Target, an expansin-like CBD domain-containing protein from a flowering plant: VNHVRVPCKYPGVNIAFRVDQGANPFYFKTLIEFEDDDGDLKAVALKEAGSGAWTPMAQDWGALWRLNNGRRLRAPFSLRLTSDSGRKLVVNNVIPANWKAGATYRSLVNYP

Starting binder, a nanobody of 112 residues: EVQLVESGGGLVQAGGSLRLSCVASGIPISIRQLAWYRQPPGNERDWVATIVGDVTEYADSVKGRFTVSRDNAKNTLYLQMNSLEPEDTATYYCWDMDREIWGQGTLVTVSS

Predicted complex (target, then binder):
Amino acid sequence: VNHVRVPCKYPGVNIAFRVDQGANPFYFKTLIEFEDDDGDLKAVALKEAGSGAWTPMAQDWGALWRLNNGRRLRAPFSLRLTSDSGRKLVVNNVIPANWKAGATYRSLVNYP
Amino acid sequence: EVQLVESGGGLVQAGGSLRLSCVASGIPISIRQLAWYRQPPGNERDWVATIVGDVTEYADSVKGRFTVSRDNAKNTLYLQMNSLEPEDTATYYCWDMDREIWGQGTLVTVSS
Repeated sequence: VNHVRVPCKYPGVNIAFRVDQGANPFYFKTLIEFEDDDGDLKAVALKEAGSGAWTPMAQDWGALWRLNNGRRLRAPFSLRLTSDSGRKLVVNNVIPANWKAGATYRSLVNYP
Repeated sequence: EVQLVESGGGLVQAGGSLRLSCVASGIPISIRQLAWYRQPPGNERDWVATIVGDVTEYADSVKGRFTVSRDNAKNTLYLQMNSLEPEDTATYYCWDMDREIWGQGTLVTVSS
């Protein structure tokens, strides 16, 4: 290699959360995309504002995940992403209190 | 089989009013978590209003102008639309959130 050592990149995972156009305060749905790869997930859970509980989301299709539990969902939302290997990433408050359907929210998180 | 059938759409001048109806068959509407959506020409479906039990919620763009209600005896969901604006032009759909069942839609055109 004819370069001085490449500057260290700090490890991180860029994730886009594309809120479905059909989402509403009782029906949250988001596409979850990892910027660097497809990011295969076996589970996703959502934590509402002021809650200590993680609620599982349903996988509708591909990377599309949904929660509709009959109650108004209190944003901001944190999401917990579980990979096929069982590894968990927690993305705190990525969906803000004033979230809108059709919006994209991004986060950079480190592997624990 | 559960069906939802919308009616009451039509052409109306800006500032006018319409009442849309969504008649359900196959299951009592009183136990459904229901919403109105609209699809403007050339655009995706946007959330308008939700009714769950006695709780109603509205998109900001329609709050104060639209009212959702239901008549359990007629098994019918209503959307009362007042102070209509050209931006309200869309096909309006009722939607059962639990079963993800859509009606066929009713067209509302608001002329300036």

The site is made of target loops: the stretch from Gln21 to Tyr27, along with Asn68, Gly70, Arg72 and Lys100. Residues are numbered sequentially along each chain, not by an antibody scheme. Nothing here has been measured, and every structure and outcome is a computed prediction.

In the starting design, the binder's framework residues Tyr37, Glu44, Asp46 and Trp47 meet the target between Gln21 and Pro25. Thr50, Val52 and Glu57 of CDR2 gather around the target's Phe26, as does Met97 of CDR3, while Trp95 and Glu100, also in CDR3, lie against its Tyr27. Each new design is built on the best one so far, which we call the template, and compared with it.

## Asp98 to glutamine

Where does D98Q stand relative to the template? Ahead of it, in predicted binding. The binder's Asp98, in CDR3, only grazes the target's Asn68, and Gln98 makes no lasting contact at all. Elsewhere, the binder's Val55 now settles against the target's Phe26. The benefit may be indirect, coming from the loss of a charge or a small shift in the pose, but the contacts at position 98 do not explain it. D98Q joins the template.

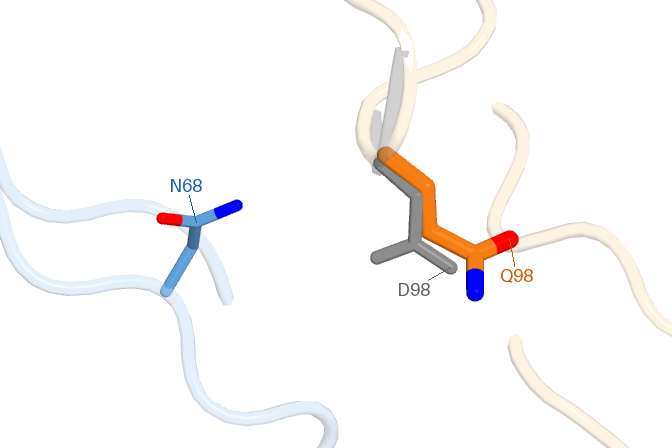
D98Q beside the target's Asn68, with the old side chain in gray, the new one in orange and target residues in blue. Each close-up shows one of several predicted models, with close polar atoms joined by dashes; a bond that most other predictions lack is treated as absent in the text.

## Val55 to isoleucine

What is V55I likely to do to binding? Probably very little. Val55, in CDR2, rests against the target's Phe26, whereas the slightly larger isoleucine only brushes the ring. The extra carbon seems to find nothing useful to do, and the looser contact has no evident cost. The template keeps valine.

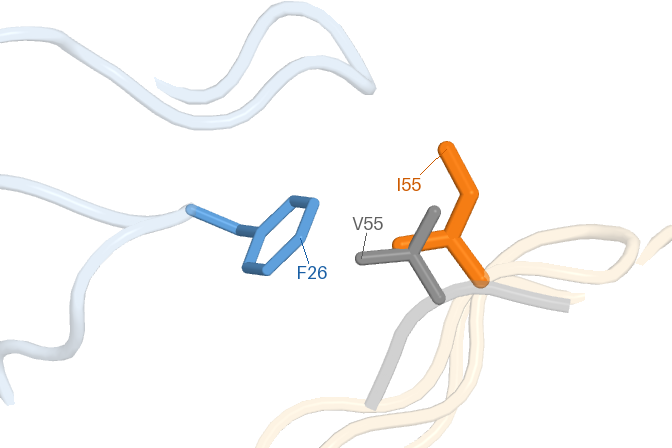
V55I next to the target's Phe26.

## Trp95 to glutamate

Is W95E going to bind the target worse? Yes, far worse, according to the prediction. Trp95 lays its broad indole ring against the target's Tyr27, and with glutamate there the binder no longer has a convincing placement. A carboxylate offers little surface to an aromatic ring and is costly to shield from water, so the lost packing and the new charge could both contribute. Trp95 stays.

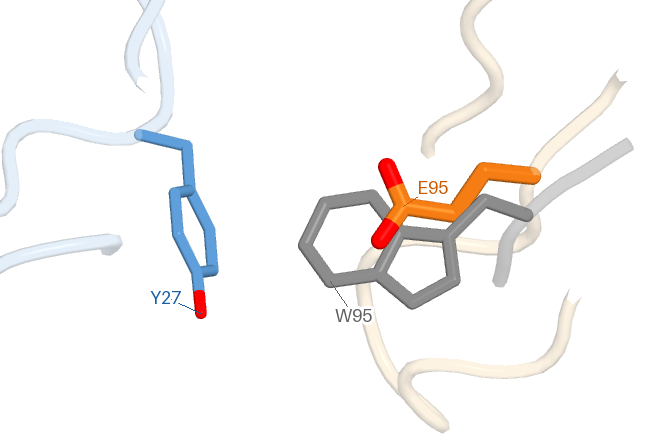
W95E with the target's Tyr27.

## Val55 to phenylalanine

How does V55F compare with the template? It is predicted to fall behind. Phe55 lies against the target's Phe26, just as valine does, and the binder's Glu100 even gains a salt bridge to the target's Lys29. These contacts give no clear reason for the loss. Since isoleucine is tolerated here, one possibility is that a rigid ring is simply harder to accommodate. Val55 remains.

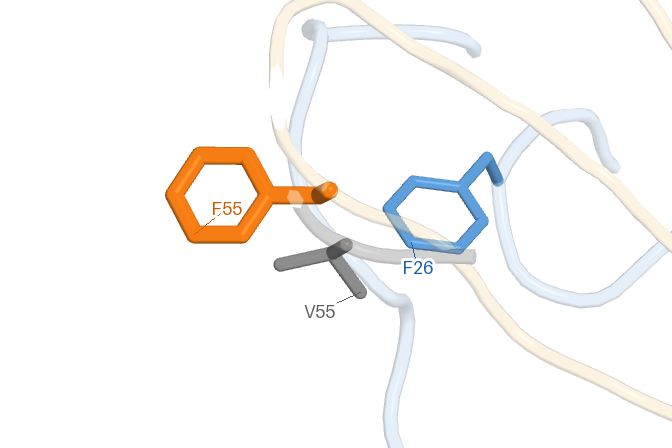
V55F alongside the target's Phe26.

## Thr50 to aspartate

What should we expect T50D to do to binding? Most likely weaken it a great deal. Thr50, in CDR2, sits against the target's Phe26, and the aspartate design cannot be placed reliably. The two side chains are similar in size, which points to chemistry as the problem: aspartate probably puts a charge where the target presents a nonpolar ring. The substitution is dropped.

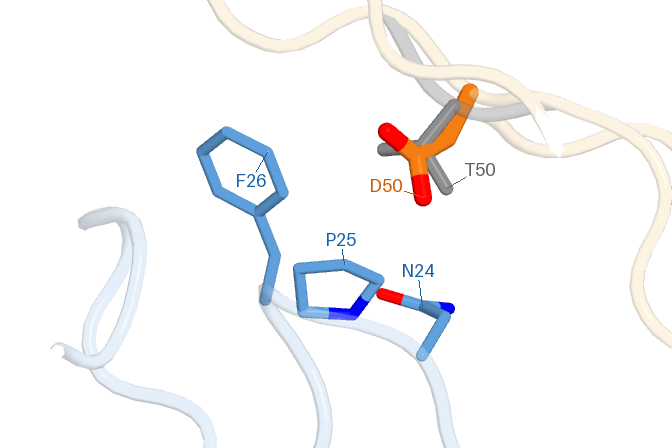
T50D laid onto the earlier design's pose, near the target's Asn24, Pro25 and Phe26.

## Val52 to isoleucine

Will V52I bind less well? Yes, it is expected to. Both valine and isoleucine at this CDR2 position touch the target's Phe26, so no lost contact accounts for the result. Space may be tight enough here that one more carbon disturbs the fit, although the same substitution makes little difference at position 55. The template holds on to Val52.

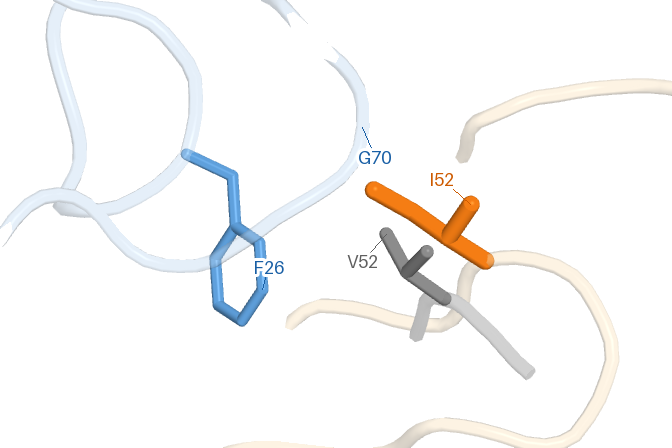
V52I near the target's Phe26 and Gly70.

## Tyrosines at 52 and 57

Where does the design with V52Y and E57Y stand? Far behind the template in the prediction. Val52 and Glu57 both lie against the target's Phe26, and Glu57 also leans on its Arg72 and forms a salt bridge with it. With two tyrosines, no dependable pose emerges. The pair adds considerable bulk and removes a complementary charge, but we cannot divide the blame between the substitutions from this design. Neither is kept.

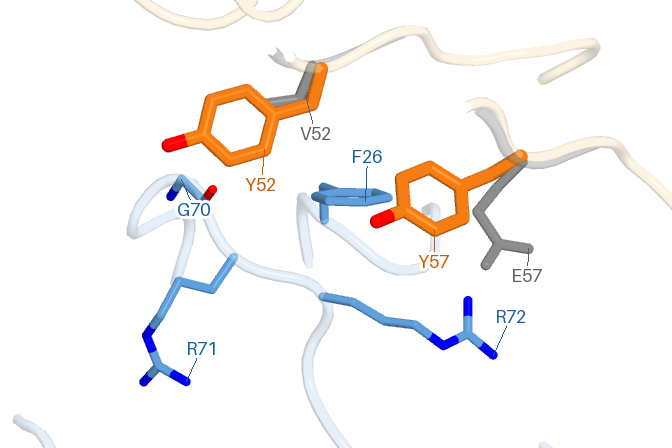
V52Y and E57Y laid onto the earlier design's pose, with the target's Phe26, Gly70, Arg71 and Arg72.

## Glu57 to phenylalanine

What is the likely effect of E57F on binding? A large predicted loss. Here too the binder's position on the target becomes uncertain, this time with Val52 intact. In principle, a phenyl ring could stack on the target's Phe26 or against the positive end of its Arg72. It appears to be a poor replacement for the glutamate salt bridge, and it may be too bulky as well. Glu57 is retained.

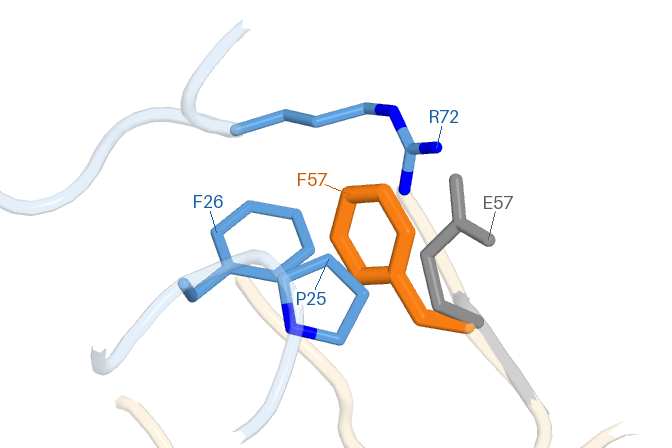
E57F laid onto the earlier design's pose, beside the target's Pro25, Phe26 and Arg72.

## Alanine at 50, aspartate at 57

Is the combination of T50A and E57D going to bind worse? No, it is predicted to bind better. Ala50 still touches the target's Phe26, and Asp57 preserves both the contact with that ring and the salt bridge to the target's Arg72.

Both side chains shrink without giving up those interactions. Alanine removes a hydroxyl from beside a nonpolar ring, while aspartate delivers the same charge on a shorter, less flexible arm. Either could help, and because they arrive together, neither can claim the credit. Both enter the template.

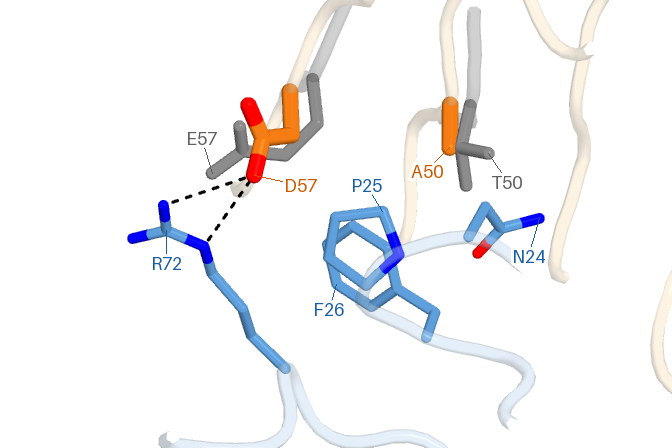
T50A and E57D among the target's Asn24, Pro25, Phe26 and Arg72.

## Serine at 57, arginine at 100

How does D57S with E100R measure up to the template? Its predicted binding lags behind. Ser57 hydrogen-bonds to the target's Arg72 but loses the salt bridge and the packing against Phe26.

The binder's Glu100 hydrogen-bonds to the target's Tyr27 and pairs with its Arg66, while sitting near the like charge of the target's Asp60. Arginine reverses the arrangement: it rests on Tyr27 and pairs with that aspartate, but comes close to the positive Lys29 and Arg66. With mixed charges on this patch, reversal trades one repulsion for others. Either substitution could be responsible, and both are set aside.

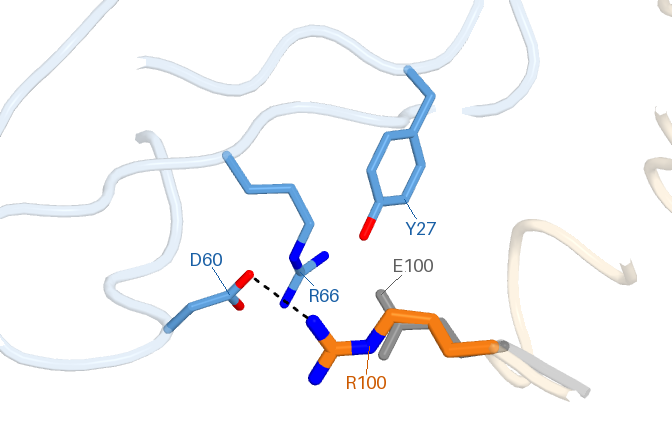
E100R with the target's Tyr27, Asp60 and Arg66.

## Ala50 to tryptophan

What is A50W likely to do to binding? Reduce it sharply, by the prediction. Alanine's lone methyl group already reaches the target's Phe26, and the tryptophan design finds no trustworthy pose. There is probably no room for an indole. Taken with the aspartate result, this suggests that position 50 needs to be both small and uncharged. Ala50 stays in place.

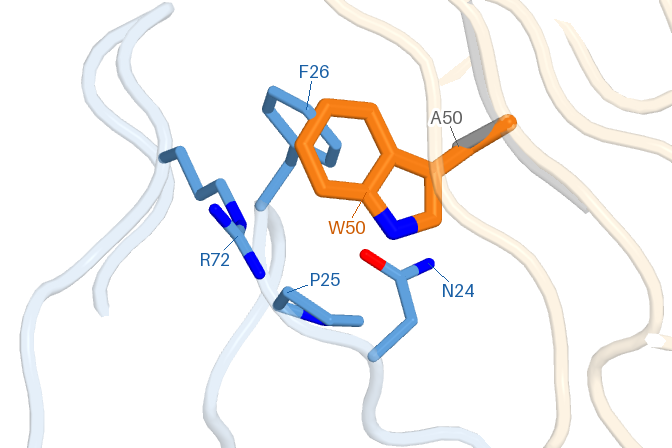
A50W laid onto the earlier design's pose, near the target's Asn24, Pro25, Phe26 and Arg72.

## Glu100 to aspartate

Does E100D make binding worse? No, the computed binding improves. The shorter Asp100 makes no persistent contact with the target, giving up the hydrogen bond to Tyr27 and the salt bridge to Arg66. It also escapes the close approach to the target's Asp60. Relief of that repulsion may outweigh the lost bonds, since exposed polar contacts compete with water and often contribute little, though this is only an inference. E100D is carried forward.

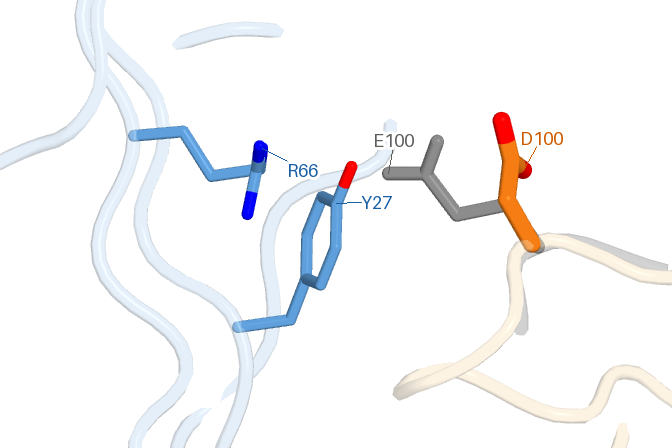
E100D near the target's Tyr27 and Arg66.

## Asp57 to glycine

Where does D57G fall relative to the template? Behind it, in modelled binding. Aspartate presses against the target's Phe26 and pairs with its Arg72, whereas glycine hardly reaches either. Losing both interactions is the likely cost, perhaps along with a more flexible backbone. A shorter side chain at 57 is evidently not a benefit in itself. The template keeps Asp57.

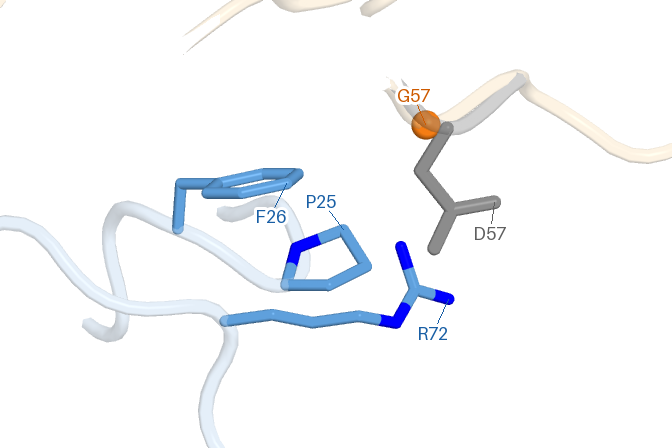
D57G with the target's Pro25, Phe26 and Arg72.

## Met97 to isoleucine

What would M97I do to binding? It is expected to diminish it. In the template, Met97 touches both Phe26 and Tyr27 of the target, and its backbone hydrogen-bonds to the target's Asn68. Isoleucine retains only the Tyr27 contact. Methionine's long, flexible chain seems suited to spanning the two rings, while a branch close to the backbone shortens the reach and may nudge the loop away from Asn68. Met97 remains.

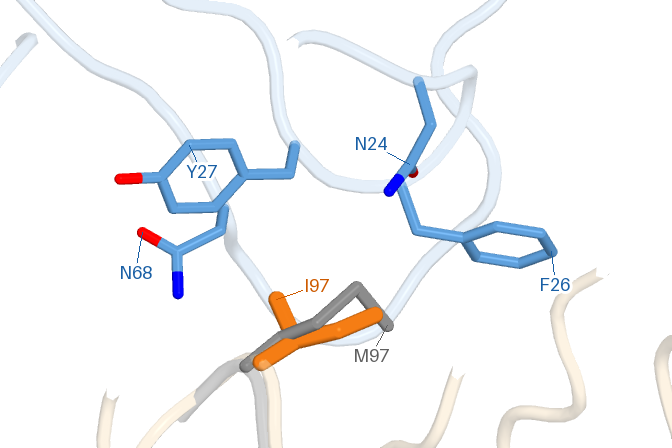
M97I among the target's Asn24, Phe26, Tyr27 and Asn68.

## Asp57 to arginine

Will D57R bind the target worse? Yes, much worse in the prediction. The acid that pairs with the target's Arg72 becomes a long, positively charged side chain, and the binder has no credible pose. Repulsion between the two arginines is a natural explanation, possibly compounded by crowding near the target's Phe26. Asp57 is kept.

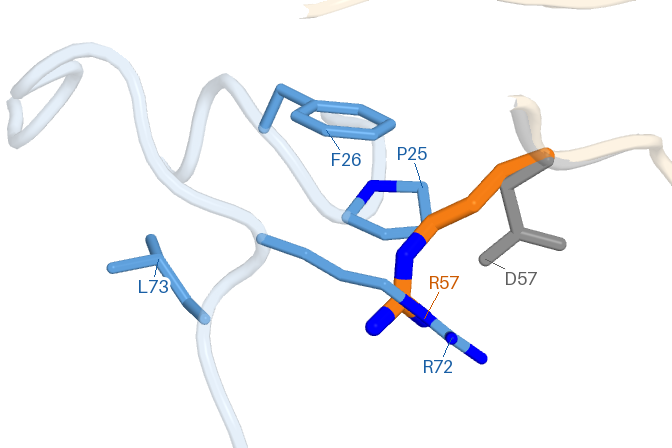
D57R laid onto the earlier design's pose, beside the target's Pro25, Phe26, Arg72 and Leu73.

## Ala35 to threonine

How does A35T stand against the template? Well behind, with a large predicted loss. Ala35, in CDR1, only skims the target's Asn24, and threonine does the same, so the contacts leave the drop unexplained. The branched side chain might disturb neighbouring binder residues that do engage the target, but that is speculation. The template retains Ala35.

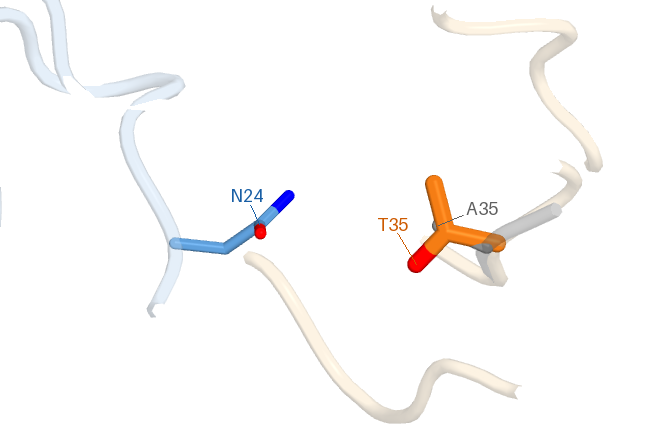
A35T next to the target's Asn24.

## The resulting design

The best design overall carries T50A, E57D, D98Q and E100D: EVQLVESGGGLVQAGGSLRLSCVASGIPISIRQLAWYRQPPGNERDWVAAIVGDVTDYADSVKGRFTVSRDNAKNTLYLQMNSLEPEDTATYYCWDMQRDIWGQGTLVTVSS

It is predicted to bind far better than the starting nanobody, and its interface is modelled with confidence. In that complex, the binder's Val52 also touches the target's Gly70, and the binder's own Asp60 forms a salt bridge with the target's Lys100.

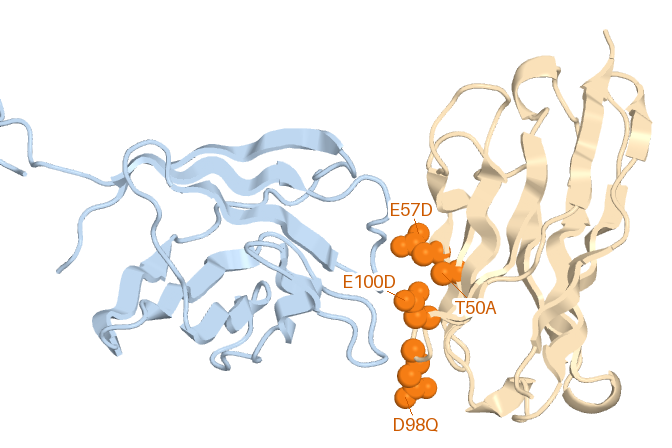
The whole final complex, with the target in pale blue, the binder in pale orange and the side chains that differ from the start as orange spheres.

## What this target wants

The predictions favor a close, mostly nonpolar fit around the target's Phe26 and Tyr27. On the binder, that means a small uncharged residue at 50, valine at 52, and valine or isoleucine at 55, all facing Phe26. Trp95 covers Tyr27, and a flexible methionine at 97 reaches both rings. Position 57 does best with an acid that can pair with the target's Arg72.

The binder's Tyr37, Glu44, Asp46 and Trp47 hold the target's Gln21 to Pro25 stretch through hydrogen bonds and packing, although no substitutions test them. At the margins, the predictions prefer glutamine at 98 and aspartate at 100, neither of which holds a steady contact.

They argue against acids at 50 or 95, aromatic bulk at 50, 55 or 57, and arginine or glycine at 57. Even modest substitutions deserve caution, since isoleucine at 52 or 97 lowers predicted binding and threonine at 35 lowers it greatly.